# Editing a nanobody against ORF066

The target, ORF066: MTPEQTNALTLIYYYLRQEAADDYETYEHATIKKDGNVEMIEISREQHLEEAMKWAVQEIEKQFKLVPEPNKPTIERN

The starting nanobody, numbered sequentially along the chain: QVQLQESGGGLVQAGGSLRLSCAASGRDISSFLMAWFRQTPGKEREFVAAIQMSDGSTLYADSVKGRLTISRGNAKNTVSLQMNVLKPDDTAVYYCAAGPPGDYFSFAYWGQGTQVTVSS

Predicted structure:
């Protein structure tokens, strides 16, 4: 692994470890869109954790130059 | 629990300066993306500036470039916003926010806010 890849995994591990230990039930969530507008919504802990997982997958794919595999059940390959 | 607490707000004349600080407790923010937002009554919350705590790289809204500076604070687990050449349009509640590092730009942890009032 490159130093950059090692650093990325370290940041992902540390952030997710802390998210798993969090105990809030709801979160006020902001995202910044490409045009600079801020979108604010209140989300559940389940939705918040989904966002954290999406972020972590995105970081892994970006840092390791992975191509996401299509969502295919094994029996549907034929 | 992670808690963010802003300080340094107040009343200042136009052209003046203020330094805001955000202190985090309950979590180590050294790998977070930290940001400042602001909001005036009746308007949507507006992005001001962000800093990657791991390497100090920064991002600014166009409206504040050259006047406001985000930096990692001198105290551990802190972030600062230096505000110079303040204008009445800078009057707002300023919020400290935190989220995952990188360019996902998603924020889920917030302070209570500190009022900045710039008089003409």
């Amino acid at each position: 692994m490159t130093p950059e890849q090692t650093n990325a995994l370290t940041l992902i591990y540390y952030y997710l470890r802390q998210e798993a230990a969090d105990d809030y039930e709801t979160y006020e969530h902001a995202t910044i869109k490409k045009d600079g507008n801020v979108e604010m919504i209140e989300i559940s802990r389940e939705q918040h954790l989904e966002e954290a997982m999406k972020w972590a997958v995105q970081e892994i794919e970006k840092q390791f130059k992975l191509v996401p595999e299509p969502n295919k059940p094994t029996i549907e390959r034929n | 629990q992670v808690q963010l607490q802003e300080s340094g707000g107040g009343l200042v004349q136009a052209g003046g300066s203020l330094r805001l600080s955000c202190a985090a407790s309950g979590r180590d923010i050294s790998s977070f993306l930290m940001a400042w937002f602001r909001q005036t009554p009746g308007k949507e919350r507006e992005f001001v500036a962000a800093i990657q705590m791991s390497d100090g790289s920064t991002l600014y809204a166009d409206s504040v470039k050259g006047r406001l500076t985000i930096s990692r604070g001198n105290a551990k687990n802190t972030v600062s916003l230096q505000m110079n050449v303040l204008k009445p349009d800078d009057t707002a509640v300023y919020y400290c926010a935190a989220g995952p590092p990188g360019d996902y730009f998603s924020f889920a942890y917030w302070g209570q806010g500190t009022q900045v009032t710039v008089s003409s």

Nothing here has been measured: every structure and every effect on binding is a model's prediction.

## CDR3 along the target's strand and helices

Once P100->L, S106->Y and A108->N are made in the binder's CDR3, the predicted interaction with the target is severely undermined. In the baseline (the best design so far, here the starting one), P100 rests against the target's Y15 and W55, S106 hydrogen-bonds to its H29, and A108 leans on its Y27. The mutant has no reliable pose. Losing proline's rigidity or crowding the small sites could each be responsible.

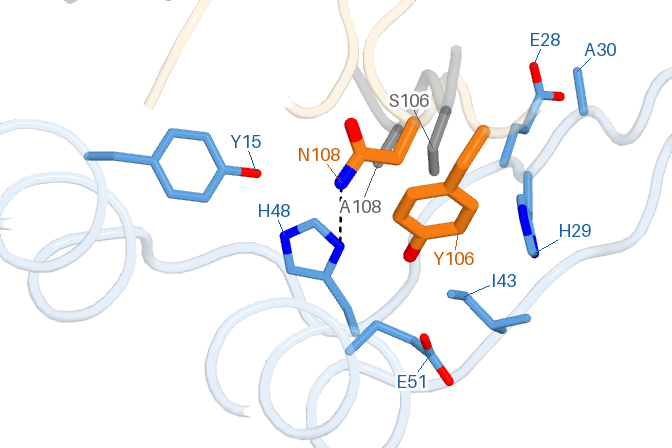
S106->Y and A108->N near the target's E28, H29 and A30, with old side chains in gray, new ones in orange and target residues in blue. In every panel, a dashed line is a polar contact in that particular model; some don't hold up in repeat predictions, and the text doesn't count them.

If D28->E in CDR1 is introduced with F107->S and A108->Q in CDR3, the predicted verdict for binding is severe impairment. Binder D28 only grazes the target's Q18, whereas F107 pairs its backbone with the target's A30 and lays its ring on I32. The model cannot place the mutant with confidence. Serine may support that backbone pairing poorly, but it is not tested alone.

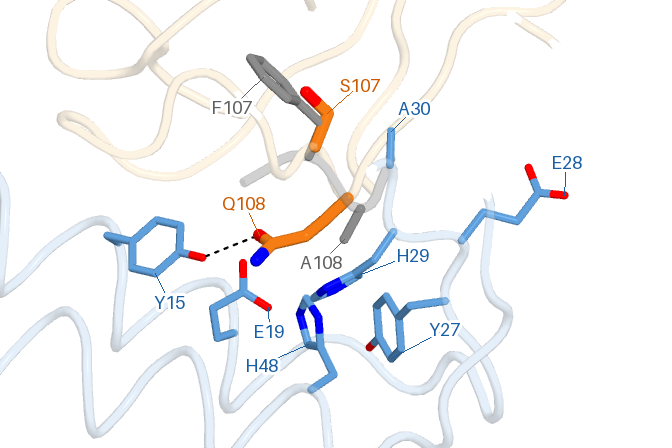
A108->Q and F107->S with the target's Y27, E28, H29 and A30.

The CDR3 mutant G99->Y has greatly diminished predicted binding. G99 just brushes the target's Y15, and with tyrosine there no dependable pose emerges. Since this is a lone edit, we can infer that the site either lacks room for the ring or needs a backbone shape that glycine allows.

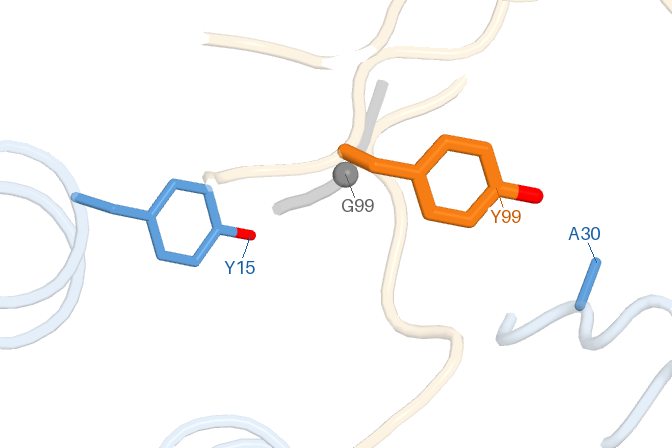
G99->Y, laid onto the earlier design's pose, with the target's Y15 and A30.

I'd call D28->G in CDR1, with P100->F and S106->N in CDR3, a heavy loser for predicted binding. The edits alter the binder's light touch on the target's Q18, its proline against Y15 and W55, and its hydrogen-bond partner for H29. The resulting pose is too uncertain to read. Both mutants lacking P100 fare badly, which makes its loss a suspect, although each carries other edits.

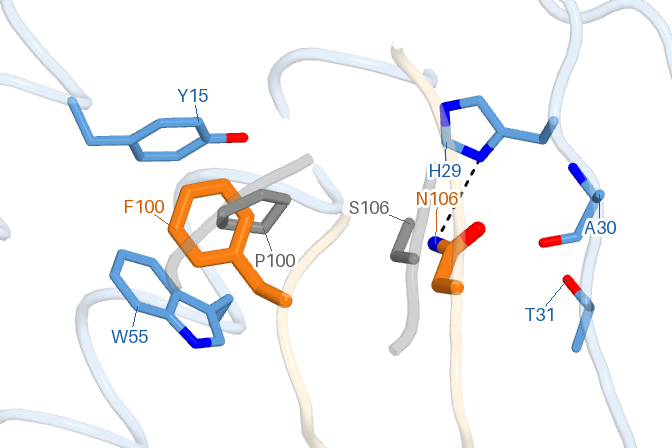
P100->F and S106->N with the target's Y15, H29, A30 and W55.

## The end of CDR3 and its middle

Modelling the CDR3 variant Y109->K gives a beneficial verdict for binding. The tyrosine hydrogen-bonds to the target's E19, D22 and H48 and nestles against Y24 and Y27. Lysine gives up H48 but forms salt bridges with E19 and D22, while its long chain still lies against both target tyrosines. A positive charge probably suits this pair of acids better than a neutral hydroxyl does. K109 joins the baseline.

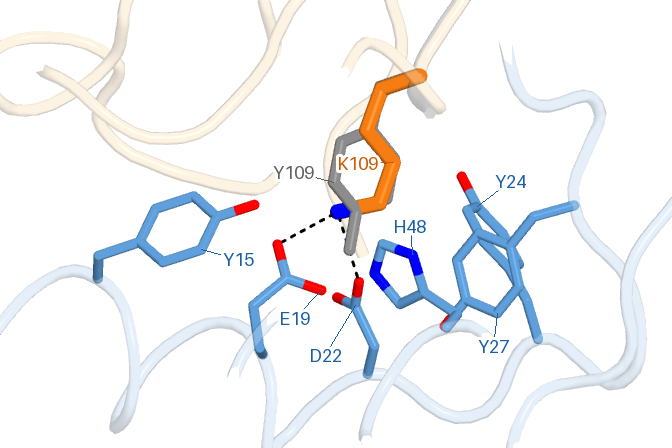
Y109->K with the target's E19, D22, Y24, Y27 and H48.

Once F105->D is made in CDR3, the predicted interaction is undermined. The phenylalanine only skims the target's A30 and I32, and the aspartate settles against T31. Nearby, binder D103 moves onto the target's W55, losing its hydrogen bond to Q58 and salt bridge with K62, though also escaping the like-charged E59. The cost may lie in this rearrangement of the loop, so F105 stays.

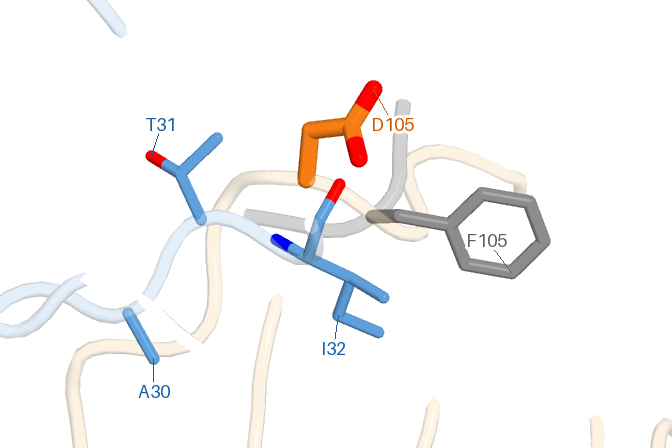
F105->D with the target's A30, T31 and I32.

## CDR1 and CDR3 around the target's Y15

If S31->F and F32->Y are introduced in CDR1, the predicted verdict is improvement. Binder S31 hardly reaches the target's L11 and Y14, but phenylalanine sits against both. Binder Y32 keeps the old ring's contact with the target's Y15, drops the one with Q18, and adds a hydrogen bond to E19. Covering a hydrophobic helix face and supplying a hydroxyl to an acid are both plausible gains, and we cannot divide the credit. Both edits enter the baseline.

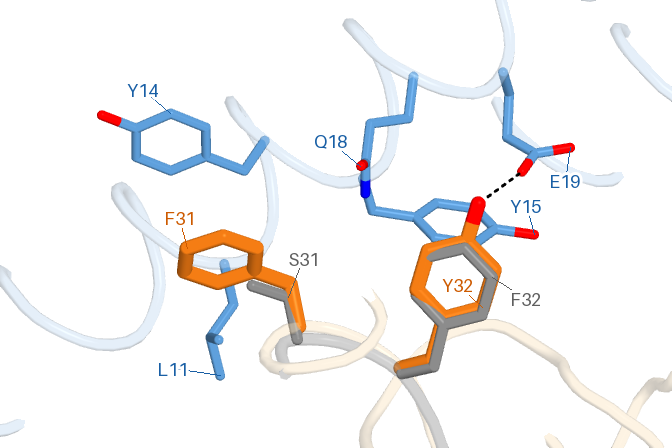
F32->Y and S31->F with the target's L11, Y14, Y15, Q18 and E19.

The CDR3 mutant G99->L shows sharply diminished binding in the model. Glycine's faint contact with the target's Y15 gives way to a complex with no trustworthy pose. Leucine thus fares as tyrosine does, suggesting that the trouble extends beyond aromatic rings. A residue with almost no contacts can still be hard to replace.

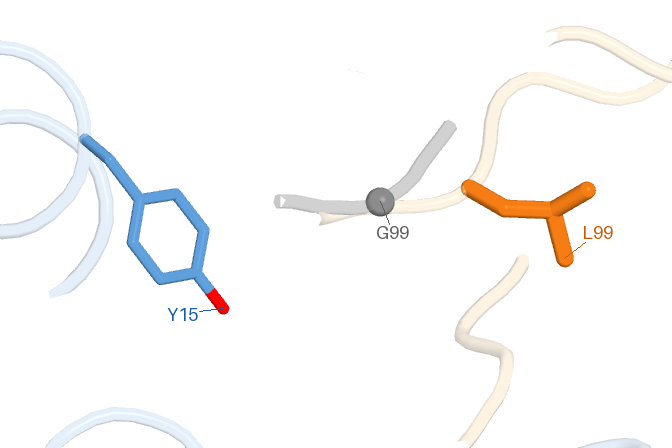
G99->L beside the target's Y15.

I'd call F31->T in CDR1, with F107->L and K109->Y in CDR3, a big predicted loser for binding. The binder gives up the ring on the target's L11 and Y14, the ring on I32, and the charge that pairs with E19 and D22. No convincing pose remains. Undoing features of both earlier gains is a likely cause, leaving the effect of leucine unknown.

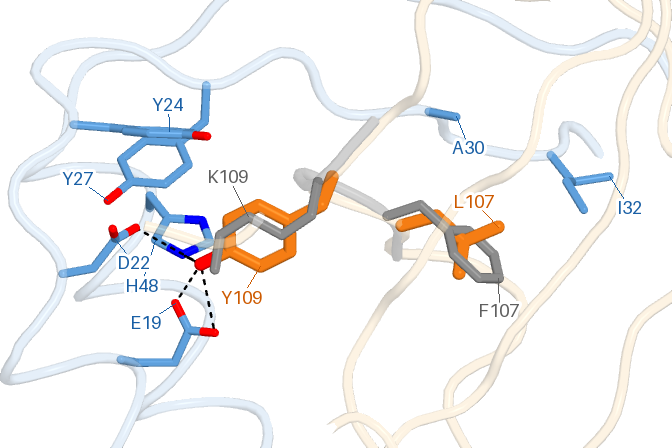
K109->Y and F107->L with the target's E19, D22, Y24, Y27, A30 and I32.

## Around the target's H29 and W55

Modelled together, the CDR3 edits F105->D and S106->N prove inconsequential for binding. D105 replaces faint contacts with a hydrogen bond to the backbone of the target's I32, and N106 keeps serine's bond to H29. Binder R27 gains salt bridges with the target's E19 and D22, while D103 loses K62 and Y104 loses E51. These shifts may cancel. F105->D alone is harmful on an earlier baseline, so its effect seems to depend on context. Neither edit is kept.

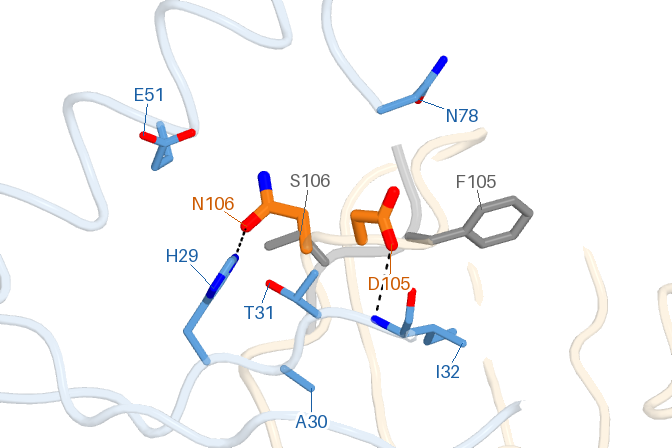
F105->D and S106->N with the target's H29, A30, T31 and I32.

Once D103->G, S106->T and K109->Y are made in CDR3, the predicted interaction is badly undermined. G103 has no lasting target contact, and T106 touches the target's H29 without serine's hydrogen bond. Y109 hydrogen-bonds to the target's E19, D22 and H48 in place of lysine's salt bridges. Binder R27 picks up bridges to those acids, evidently without making up the loss. The earlier single edit at 109 points to the missing lysine as part of the cause.

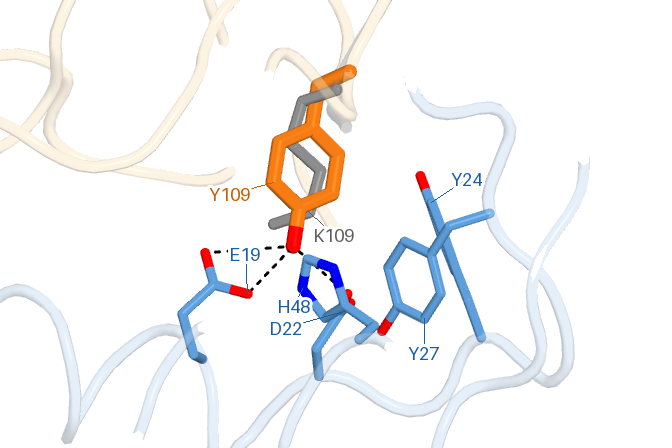
K109->Y with the target's E19, D22, Y24, Y27 and H48.

If A108->S is introduced in CDR3, the expected verdict for binding is no change. Serine leans on the target's Y27 just as alanine does, and its hydroxyl gains no hydrogen bond to the target. Either small residue appears to fit, and the baseline keeps alanine.

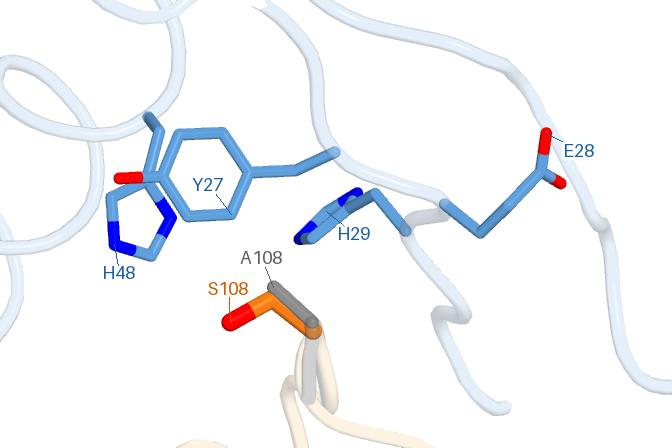
A108->S with the target's Y27, E28, H29 and H48.

The mutant combining Y32->R in CDR1 with S106->Q in CDR3 has much diminished predicted binding. Binder Y32 offers a ring to the target's Y15 and a hydroxyl to E19, while S106 bonds to H29. The mutant's placement is unreliable. Arginine could in principle pair with E19, but it may replace the ring poorly, or glutamine may be too long beside H29.

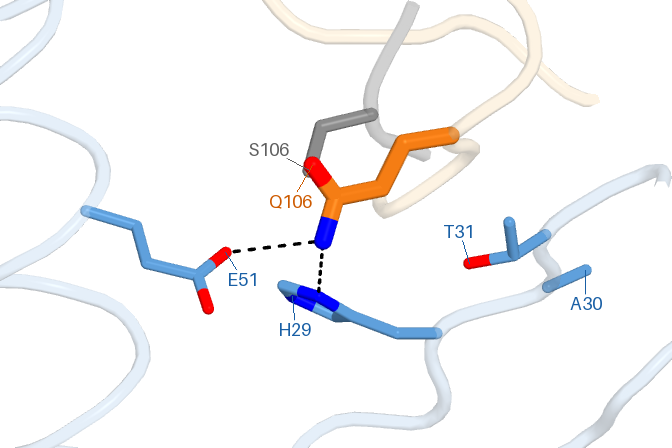
S106->Q with the target's H29, A30, T31 and E51.

I'd call the CDR3 pair G102->A and D103->Y a loser for predicted binding. Alanine, like glycine, only grazes the target's E59. Binder D103 forms a salt bridge with the target's K62 while sitting near the like-charged E59, and tyrosine finds no stable partner in its place. The loop may dislike the extra bulk or the loss of glycine's flexibility.

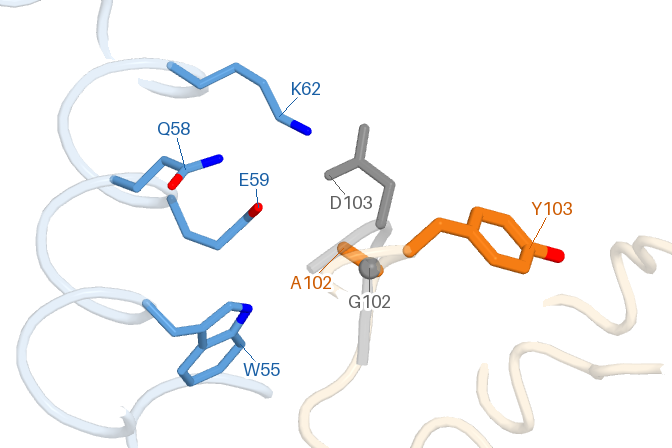
D103->Y and G102->A with the target's W55, Q58, E59 and K62.

Modelling F31->Y in CDR1 with G102->K and Y104->L in CDR3 gives a detrimental verdict for binding. Binder Y31 preserves the packing on the target's L11 and Y14, and K102 comes near E59 without forming a salt bridge. L104 abandons tyrosine's hydrogen bond to the target's E51 and its contacts with W55 and Q58, merely brushing I32. With the CDR1 packing intact, the CDR3 edits are the likelier cause.

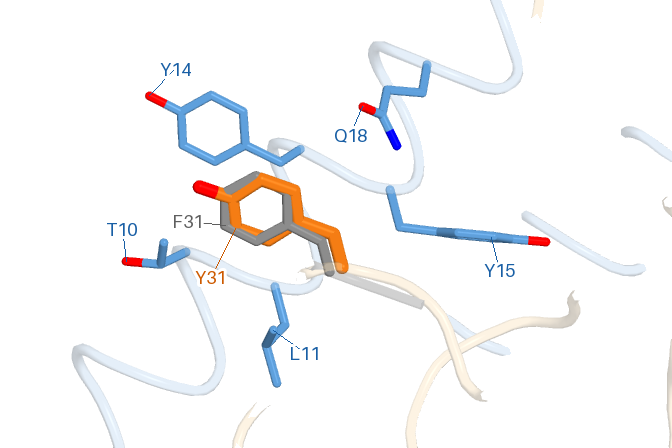
F31->Y with the target's T10, L11, Y14, Y15 and Q18.

Once D103->N is made in CDR3, the predicted interaction is preserved at about the baseline's level. Removing the charge ends both the attraction to the target's K62 and the repulsion from E59, leaving a light touch on W55. Binder Y104 also lets go of the target's E51, W55 and Q58, while R27 gains a salt bridge with D22. Neither the K62 bridge nor Y104's contacts therefore look essential. D103 stays.

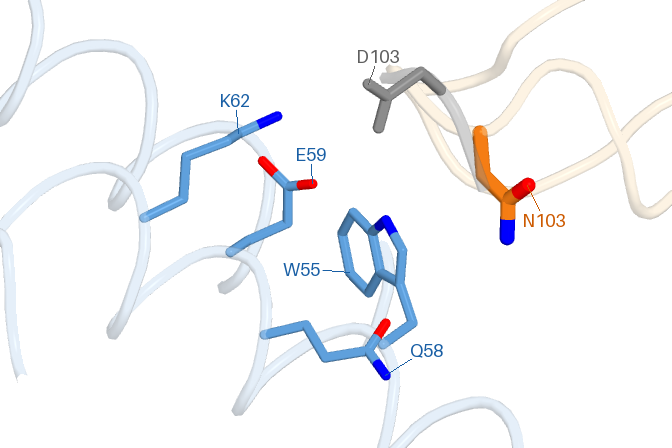
D103->N with the target's W55, Q58, E59 and K62.

## CDR1 and the CDR3 backbone

If R27->I in CDR1 is introduced with F107->V and A108->S in CDR3, the predicted verdict is improvement. Binder I27 keeps arginine's packing on the target's Q18 but loses a hydrogen bond to the A21 backbone. V107 retains the backbone pairing with the target's A30 without the contact on I32, and S108 only grazes Y27 and its neighbours. Elsewhere, binder Y32 gains the target's Q18 and V2 gains D22, while Y104 releases E51 and W55.

These contacts do not clearly explain the gain. A108->S is neutral alone, which points to the other edits or to the combination. Valine favors extended backbones and may steady the pairing with the target's strand. All three edits pass into the baseline.

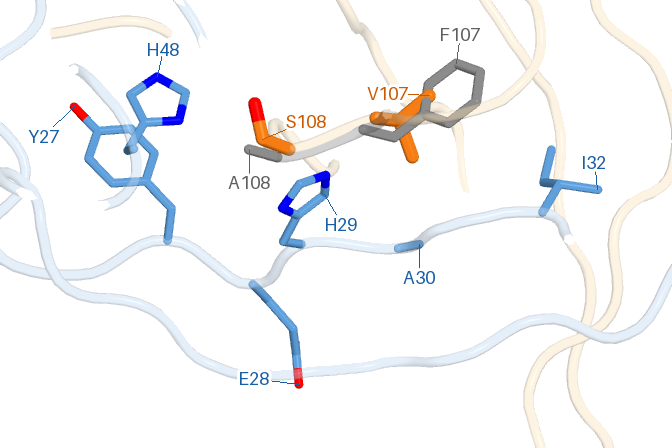
F107->V and A108->S with the target's Y27, E28, H29, A30 and I32.

The mutant carrying F31->W in CDR1 with G99->Q and F105->K in CDR3 has strongly diminished predicted binding. Binder W31 holds the target's L11 and Y14 and also reaches T10, and K105 keeps phenylalanine's backbone pairing with the target's I32. Q99, however, brushes I32 where glycine brushed Y15, and contacts shift around the binder's N-terminus and CDR1. Given the single edits at 99, glutamine is the leading suspect.

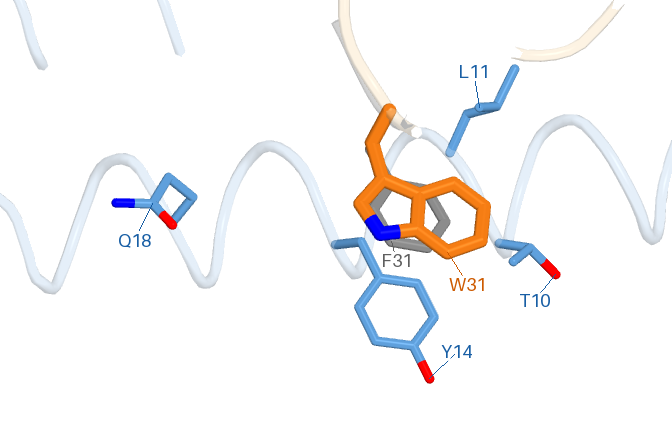
F31->W with the target's T10, L11, Y14 and Q18.

## What ORF066 wants from a binder

The best design carries R27->I, S31->F, F32->Y, F107->V, A108->S and Y109->K. It has a confidently modelled interface and is predicted to bind far better than the starting nanobody.

Its sequence: QVQLQESGGGLVQAGGSLRLSCAASGIDISFYLMAWFRQTPGKEREFVAAIQMSDGSTLYADSVKGRLTISRGNAKNTVSLQMNVLKPDDTAVYYCAAGPPGDYFSVSKWGQGTQVTVSS

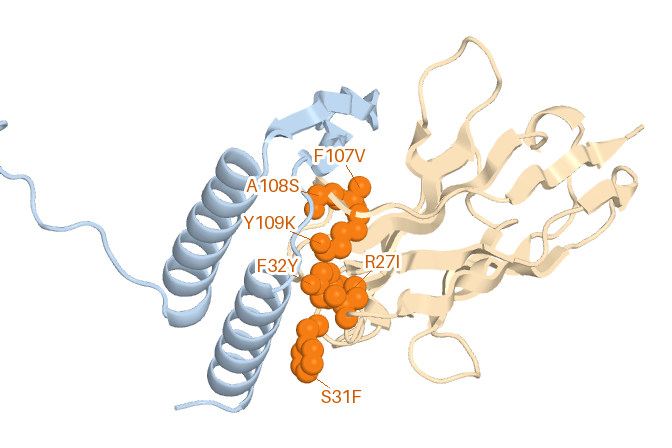
The whole final complex, with the target in pale blue, the binder in pale orange and the side chains that differ from the start as orange spheres.

The predictions favor a positive charge at binder position 109, where lysine pairs with the target's E19 and D22. On the helical face they favor rings: binder F31 over the target's L11 and Y14, and binder Y32 against Y15 and Q18 with its hydroxyl on E19. The binder's P100 and P101 cover the target's Y15 and W55, and its I27 rests on Q18.

Along the target's strand, the modelled grip relies on backbone hydrogen bonds, from binder F105 to I32, V107 to A30 and W110 to E28. Valine suffices at 107, and alanine or serine suits 108. The framework residues F37, R45, F47 and W110 add packing on the target's A30, I32, V38 and M40, though none is tested by an edit.

Above all, the predictions favor keeping G99, where every replacement tried fares far worse. They also argue against returning 109 to tyrosine. More tentatively, because the evidence comes from combined edits, they disfavor replacing P100 or G102, removing the rings at 31 and 32, and putting a large side chain at 106 or 108.